The target was fatty acid-binding protein 9-like, from Amniota.

Target sequence: MVEPFLGTWKLVSSENFEDYMKELGVDTAARSVAGLQKPSITISADGDMVRITTESPLINTEICFKLGEEFDETTADNRKVESIVTLEGGSMIHTQKWLGKETTIKRKIVNGKMVVECTMNHIVSTRIYEKV

Starting nanobody (VHH), numbered sequentially along the chain: DVQLVESGGGLVQPGGSLRLSCAYSGSVFNLDSMDWYRQAPGKERELVAGISDFNYAKADSTNYADSVKGRFTISRDSAKNTVYLQMNSLKPEDTAVYYCNADSKPFGVEFDYWGQGTQVTVSS

Computed backbone of the complex, before any changes:
Amino acid sequence: MVEPFLGTWKLVSSENFEDYMKELGVDTAARSVAGLQKPSITISADGDMVRITTESPLINTEICFKLGEEFDETTADNRKVESIVTLEGGSMIHTQKWLGKETTIKRKIVNGKMVVECTMNHIVSTRIYEKV
Amino acid sequence: DVQLVESGGGLVQPGGSLRLSCAYSGSVFNLDSMDWYRQAPGKERELVAGISDFNYAKADSTNYADSVKGRFTISRDSAKNTVYLQMNSLKPEDTAVYYCNADSKPFGVEFDYWGQGTQVTVSS
């Protein structure tokens, strides 16, 4: 069920995001800029279409998808990937594949907060959002 | 984080040919384009040829300045991490320092990478 994820969320904590971005191949200056951003994420649904928008002064992205269906995505860090989003055990799992590589963004609700785990190879970043 | 090194420049007679090479390395997974520029003495640096969507899995999208169309060809060999500029039917006005350039815009931050340049001189 996507209902627990719906709404607007603000970043309140971030761990290990620098190392995650480095593993994605993001340049040093870009990592510094991204690390300073405190984005808001809005998740909405209309029928079987889910929309996730990310907003900050420098970063504005939007993806629209149906659960279980692959879609093309240009990521905030400028990768062109094939993506799929699924629900598994109450978690929303977003898998991105490009150039033979893979990263996973797992979203779950814990005590009313959205916990986002970004995994690339053996690097894990945890970012926590609160509902506004 | 991205390094670009040009080679293959030199002196050539009008009508001759040269092939320039640009070896690239580093954080190259999110590059938008790789391009060749040139700068003649006393002139502004100008685009010569480019490859768009450099790290997309699809075929390269190439473009050329009008002054070099039909004479120059940009290509790449991803196994060797190298971009080439084949220059045929060279003219004295092609004399310049040729630079390899790459760019990307991760998180809205523009990155612009340049090599040191290689001299091409077309002269009898």

Every structure and every effect on binding described here was computed, and none was measured.

Given F29G, the model expected binding to be about the same as for the starting design, the initial reference. F29, in CDR1, had rested against the target's K101, whereas glycine only grazed target R79 and W98. The ring was apparently dispensable here, but removing it gained nothing, so F29 stayed.

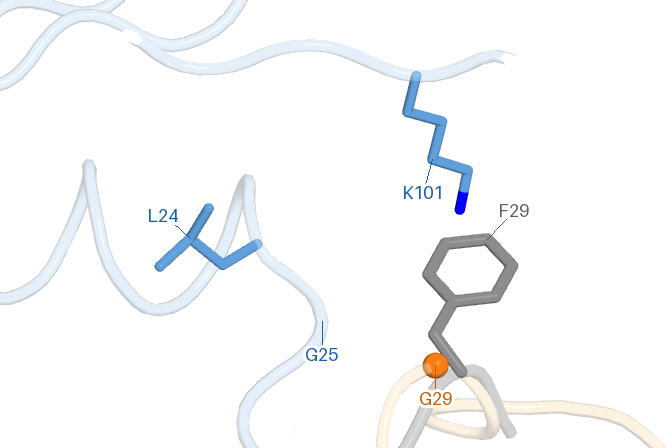
F29G near target L24, G25 and K101, with the old side chain in gray, the new one in orange and target residues in blue. Only one of the repeated predictions is pictured each time, with dashes for its possible hydrogen bonds; some don't hold up in repeat predictions, and the text doesn't count them.

The CDR3 substitutions P106K and Y113F together appeared to leave predicted binding unaffected. Lysine kept the proline's contacts with target A30 and D77 and added a salt bridge to target D27. Phenylalanine, lacking the tyrosine hydroxyl, gave up a hydrogen bond to that same aspartate. The gain and loss may have cancelled, and neither substitution was kept.

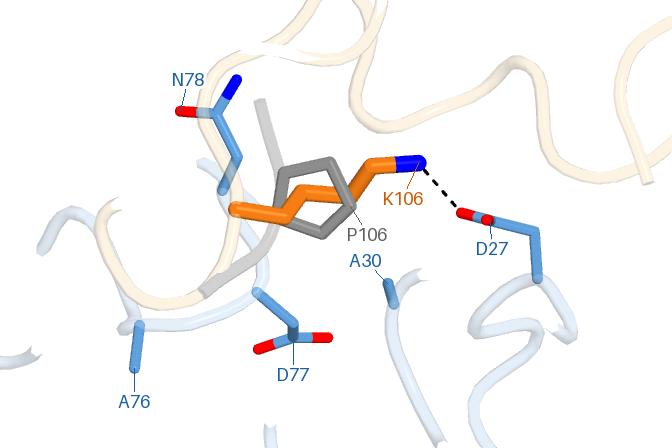
P106K with target D27, A30, A76, D77 and N78.

The modelled grip of the S104Q variant loosened. S104, in CDR3, had hydrogen-bonded to N78 on a target strand, and with glutamine the nanobody could not be placed reliably. Glutamine can also form hydrogen bonds, so I suspect its extra length was the difficulty. The reference kept its serine.

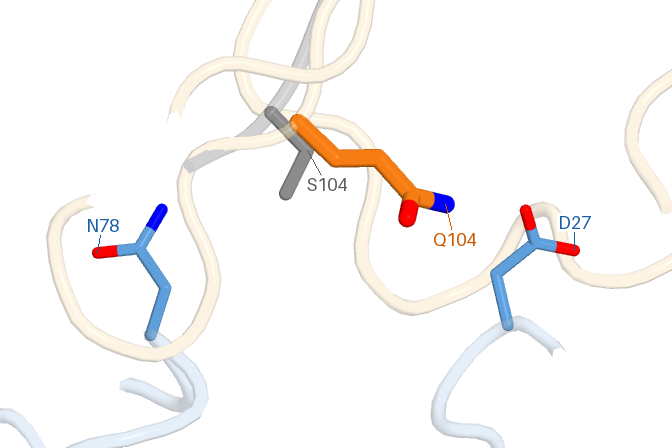
S104Q with target D27 and N78.

With F107I, predicted binding deteriorated sharply against the reference. This CDR3 phenylalanine had nestled among the target's helical M21, A30 and A34, strand residue I59 and loop residues V26, A76 and D77, while its backbone hydrogen-bonded to that of A76. The variant gave no trustworthy complex and was dropped. Isoleucine is hydrophobic too, but a shorter, branched side chain probably cannot fill the space of a flat ring.

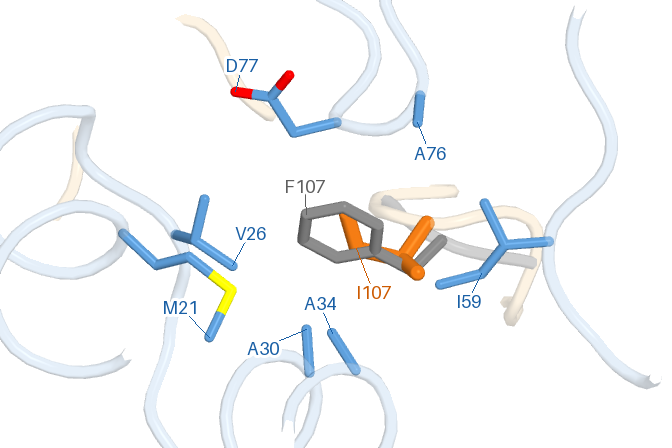
F107I among target M21, V26, A30, A34, I59, A76 and D77.

Introduced into the reference, N30L produced a large loss in predicted binding. The CDR1 asparagine had hydrogen-bonded to the backbone of target D77 and lain against target N78, bonding to it through its own backbone. With leucine, the binding mode became uncertain. Leucine is similar in size but has no amide, which suggests that this site needs a polar group. It was not retained.

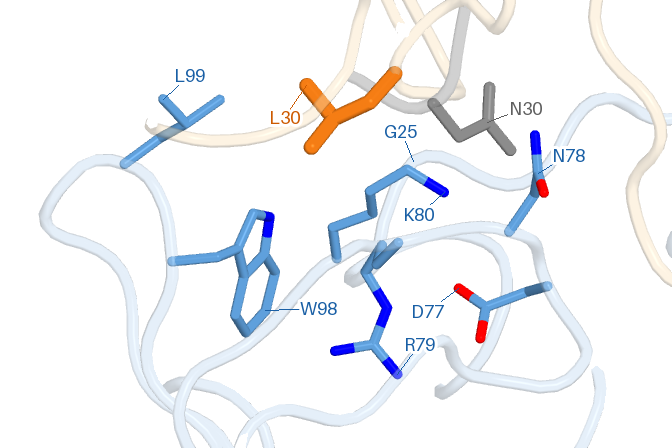
N30L with target G25, D77, N78, R79, K80, W98 and L99.

Given F107K, the model expected greatly diminished binding, and it found no dependable placement for the nanobody. Lysine would put a charge and a flexible chain where the ring had met target M21, V26 and A34. The nearby target D77 apparently offered too little compensation in such a nonpolar pocket, and F107 stayed.

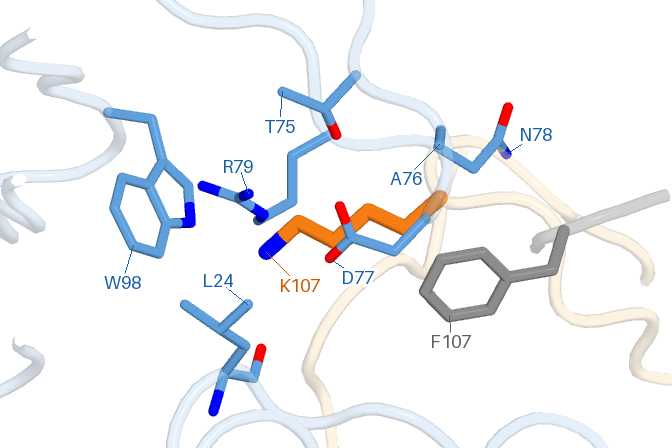
The F107K variant laid onto the earlier design's pose, with target L24, T75, A76, D77, N78, R79 and W98.

P106F, in CDR3, appeared to impair modelled binding severely. Proline had sat between the target's helical A30 and loop residue D77, and the variant could not be positioned with any certainty. Since lysine had been tolerated here alongside Y113F, the loss of proline's rigidity seems an insufficient explanation. More likely a bulky ring did not fit. The reference was unchanged.

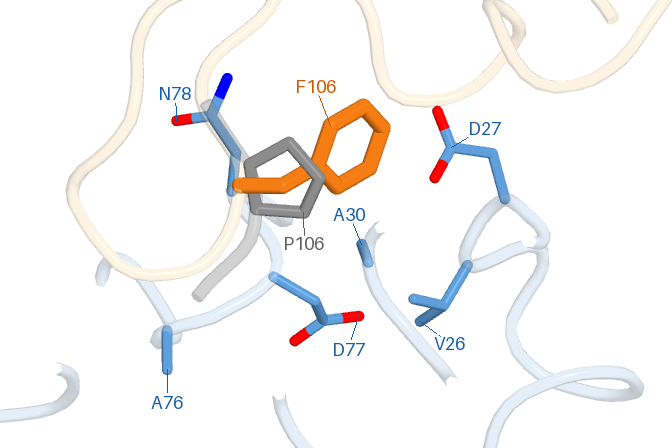
P106F with target V26, D27, A30, A76, D77 and N78.

The predicted grip of the F107N variant loosened drastically. Again no credible complex emerged, and the substitution was discarded. A small polar amide is a poor replacement for a ring lying against target M21, V26 and I59. Taken with isoleucine and lysine, it suggested that this pocket depends on both the shape and the nonpolar surface of phenylalanine.

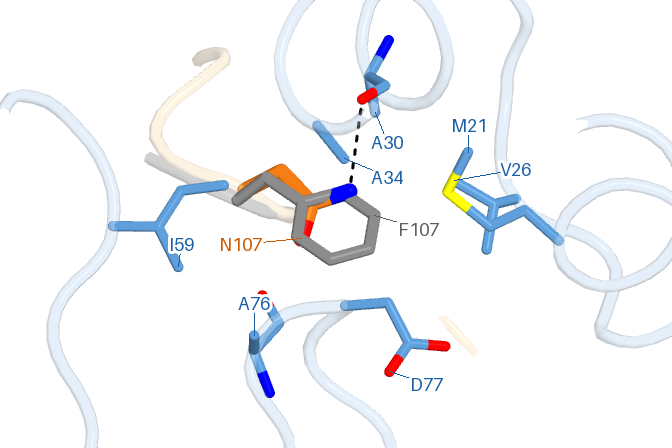
F107N among target M21, V26, A30, A34, I59, A76 and D77.

With F111D, predicted binding held steady. The CDR3 ring had covered target D27, A29 and A30, whereas aspartate merely brought a like charge close to D27. The binder's Y113 also lost its hydrogen bond to D27, although its V109 gained contact with target A30. That such an unpromising exchange cost so little suggests the ring contributed little. It was not carried forward.

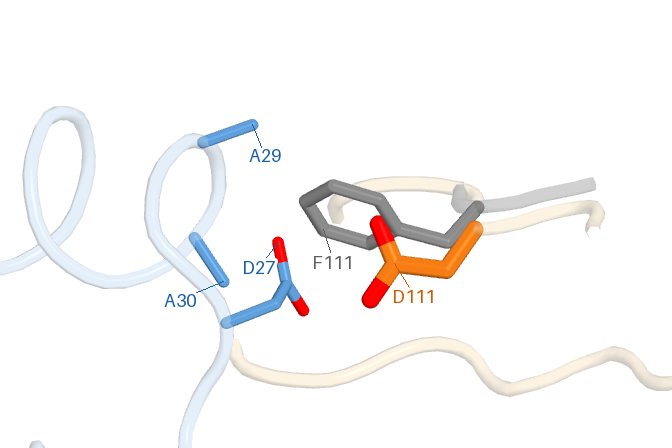
F111D with target D27, A29 and A30.

Introduced together into CDR3, K105R and F111Y produced no net change in predicted binding. Arginine, like the lysine before it, only skimmed the target near N78. Tyrosine preserved the phenylalanine's contacts and added hydrogen bonds to the backbone of target A29 and A30. Further hydrogen bonds appeared from CDR2, while the one between binder S104 and target N78 disappeared. The new bonds brought no overall advantage, and the pair was set aside.

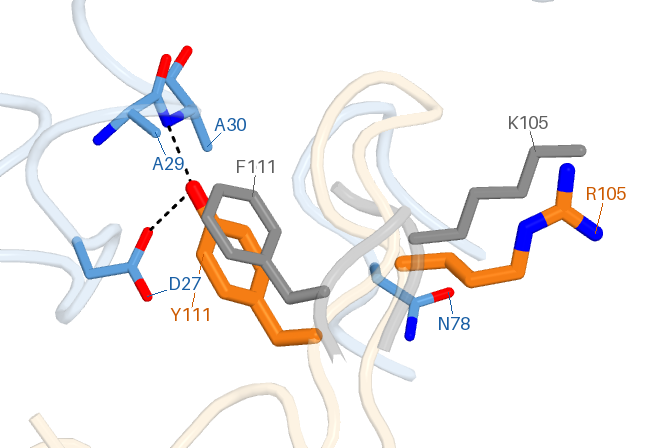
F111Y and K105R with target D27, A29, A30 and N78.

Given D32I, the model expected diminished binding. The CDR1 aspartate had hydrogen-bonded to target N78, and isoleucine could only lean against it. The binder's N30 and S104 also lost their bonds to N78, though its N55 gained one to that residue's backbone. I infer that a hydrophobic side chain disturbed the polar network around the target asparagine. D32 was kept.

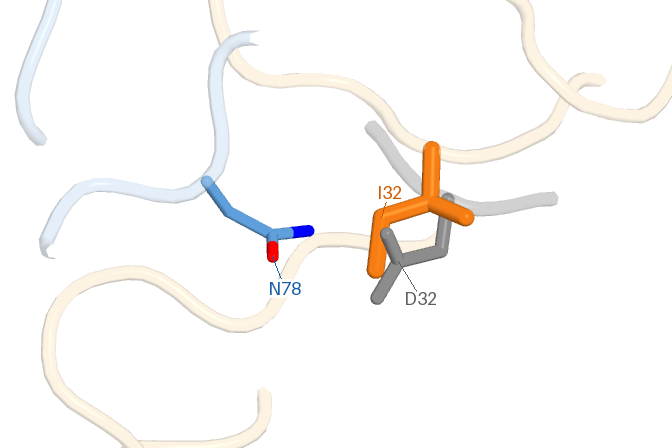
D32I beside target N78.

The combination of Y56F in CDR2 and Y113W in CDR3 appeared to leave modelled binding much as it was. Phenylalanine lay against target K80 as tyrosine had, so the hydroxyl seemed unnecessary in this setting. Tryptophan lost the hydrogen bond to target D27 and scarcely reached it. The salt bridge from binder D53 to target K80 also went, while CDR1 gained contacts with target G25 and R79. Neither substitution was adopted.

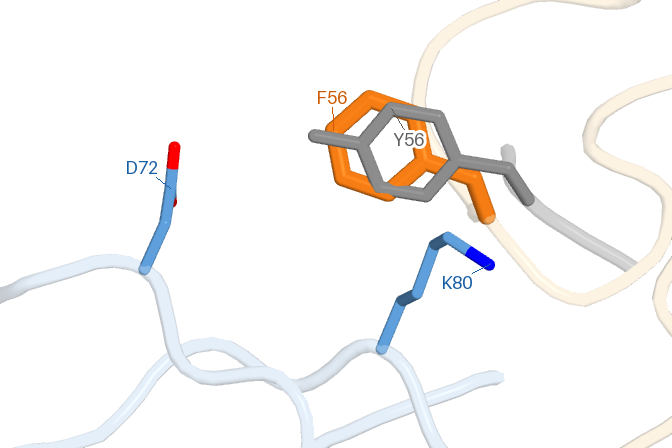
Y56F with target D72 and K80.

The predicted grip of the variant carrying N55A and F111V tightened. Position 55, in CDR2, only brushed target L99 with either side chain. In CDR3, valine kept contact with target D27 but not with A29 or A30. The binder's V109 reached target A30 and its F29 reached target L99, while F107 lost touch with target A30 and I59. These shifts do not clearly explain the gain, and neither substitution can be credited alone. Both entered the new reference.

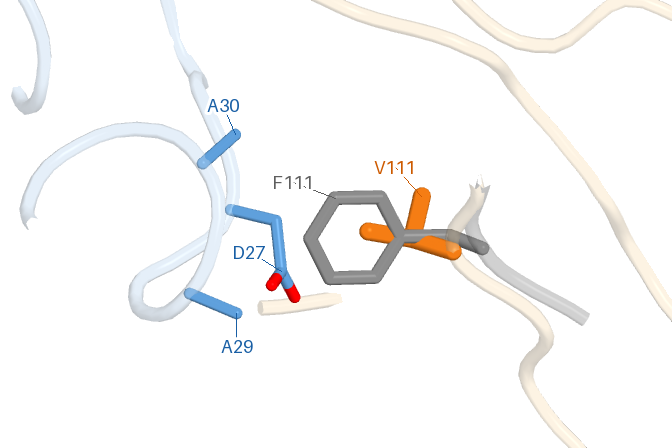
F111V with target D27, A29 and A30.

With N30Q, predicted binding improved over the new reference. The longer CDR1 side chain hydrogen-bonded to the backbone of the target's helical L24 and to D77 itself, where asparagine had bonded to the D77 backbone. It also touched target V26 and R79, and its own backbone bond to target N78 survived. Unlike leucine, glutamine preserved the amide, and the extra methylene probably let it span the gap between helix and loop. This variant became the reference.

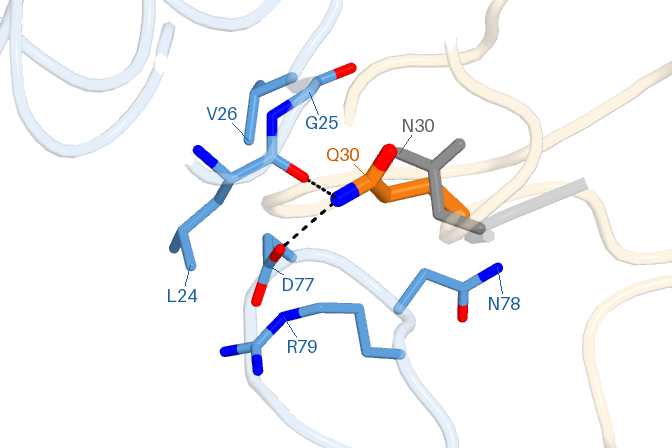
N30Q with target L24, G25, V26, D77, N78 and R79.

Introduced into that reference, S104G produced a gain in predicted binding. Glycine gave up the serine's hydrogen bond to target N78 and made no lasting contact of its own. The binder's D53 settled against target K80, while F29 and Q30 drew away from target R79. The contacts alone do not account for the gain, but relief of crowding or strain in CDR3 would also fit the earlier loss with glutamine. G104 was carried forward.

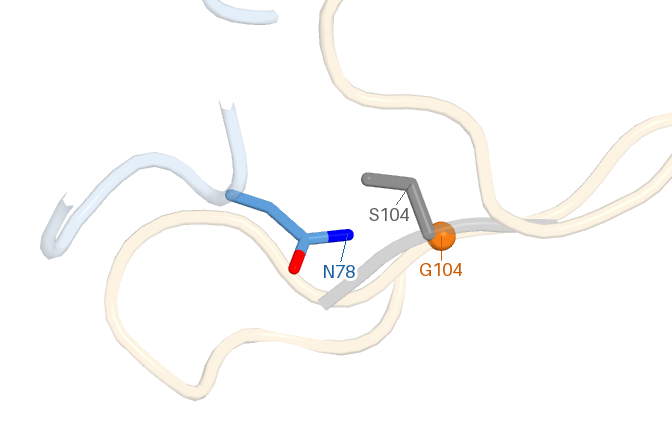
S104G beside target N78.

Given D53Y and P106Y, the model expected far weaker binding. The CDR2 aspartate had formed a salt bridge with target K80, and the CDR3 proline had fitted against target A30 and D77. With both tyrosines, no reliable arrangement was found. The earlier P106F result makes a ring at 106 a plausible cause, but the two effects could not be separated here. Both were discarded.

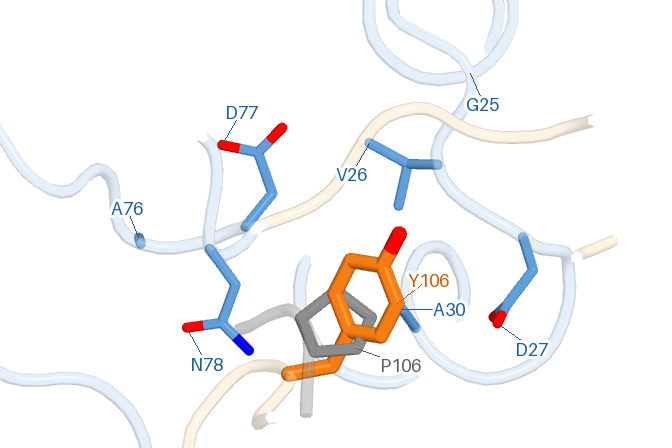
P106Y with target G25, V26, D27, A30, A76, D77 and N78.

D53I on its own appeared to impair modelled binding. Isoleucine lost the salt bridge and close contact with target K80 and found no stable partner. The binder's D32 took up a salt bridge to that lysine, apparently without making good the loss, and Y56 slipped off target R79. An acidic residue seemed better suited here, although the bridge had vanished without net cost in the Y56F and Y113W variant. D53 stayed.

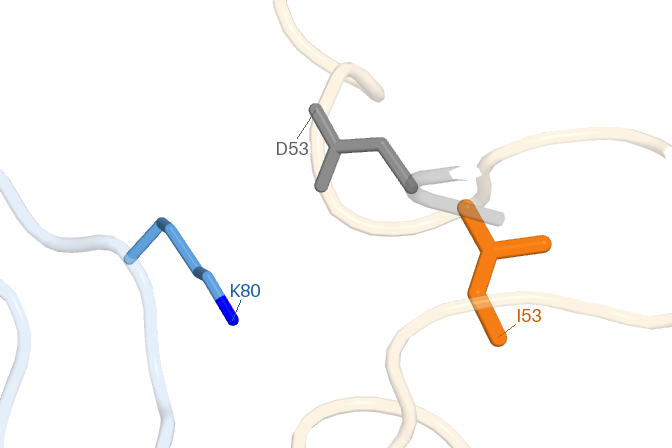
D53I beside target K80.

The predicted grip of the variant combining L31F and Y56N loosened greatly. Position 31, in CDR1, made only glancing contact with target N78 before and after. In the reference, Y56 had come to lie across target R79, K80, W98 and L99 and to hydrogen-bond to the K80 backbone, and asparagine held none of this. The binder's Q30 also traded its bonds to target L24 and D77 for one to the backbone of target D27. Losing the CDR2 ring is a likely cause, though the larger residue at 31 may have contributed. The pair was not kept.

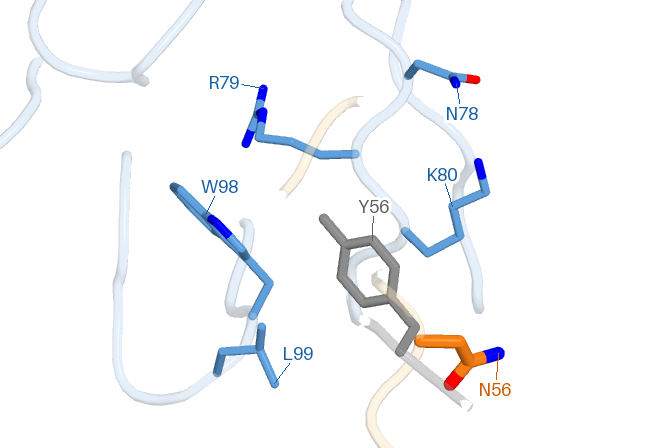
Y56N with target N78, R79, K80, W98 and L99.

The best design overall carried N30Q, N55A, S104G and F111V. It was predicted to bind far better than the starting nanobody, with a confidently modelled interface.

Final sequence: DVQLVESGGGLVQPGGSLRLSCAYSGSVFQLDSMDWYRQAPGKERELVAGISDFAYAKADSTNYADSVKGRFTISRDSAKNTVYLQMNSLKPEDTAVYYCNADGKPFGVEVDYWGQGTQVTVSS

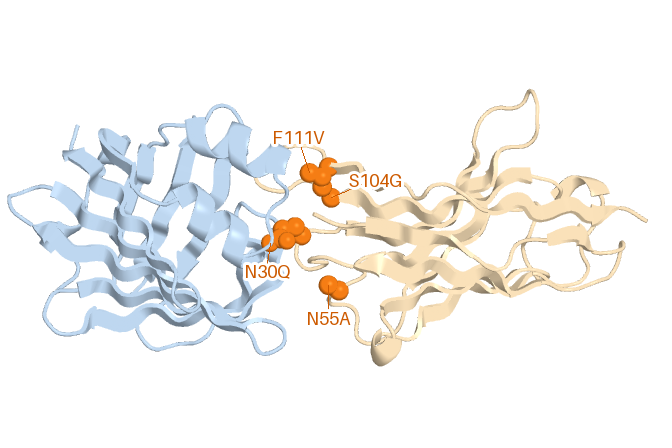
The whole final complex, with the target in pale blue, the binder in pale orange and the side chains that differ from the start as orange spheres.

For this target, the predictions favored above all a phenylalanine at binder position 107, seated among target M21, V26, A34 and A76. Branched, charged and small polar replacements were all strongly disfavored. Around target D77, N78 and K80, they favored polar partners: glutamine at binder position 30, long enough to reach the target's L24 backbone, and aspartates at 32 and 53. An aromatic residue at binder position 56, lying over target K80 and its neighbors, also appeared valuable, although it was never changed alone.

Elsewhere the predictions favored modest side chains, with glycine at binder position 104, proline at 106, and alanine at 55 paired with valine at 111. The binder's contacts near target D27 tolerated considerable change, and extra hydrogen bonds or a salt bridge there brought no net gain in the combinations tried. The changes to avoid, by these predictions, were replacing F107, putting aliphatic side chains at binder positions 30, 32 or 53, lengthening the side chain at 104, and placing an aromatic ring at 106.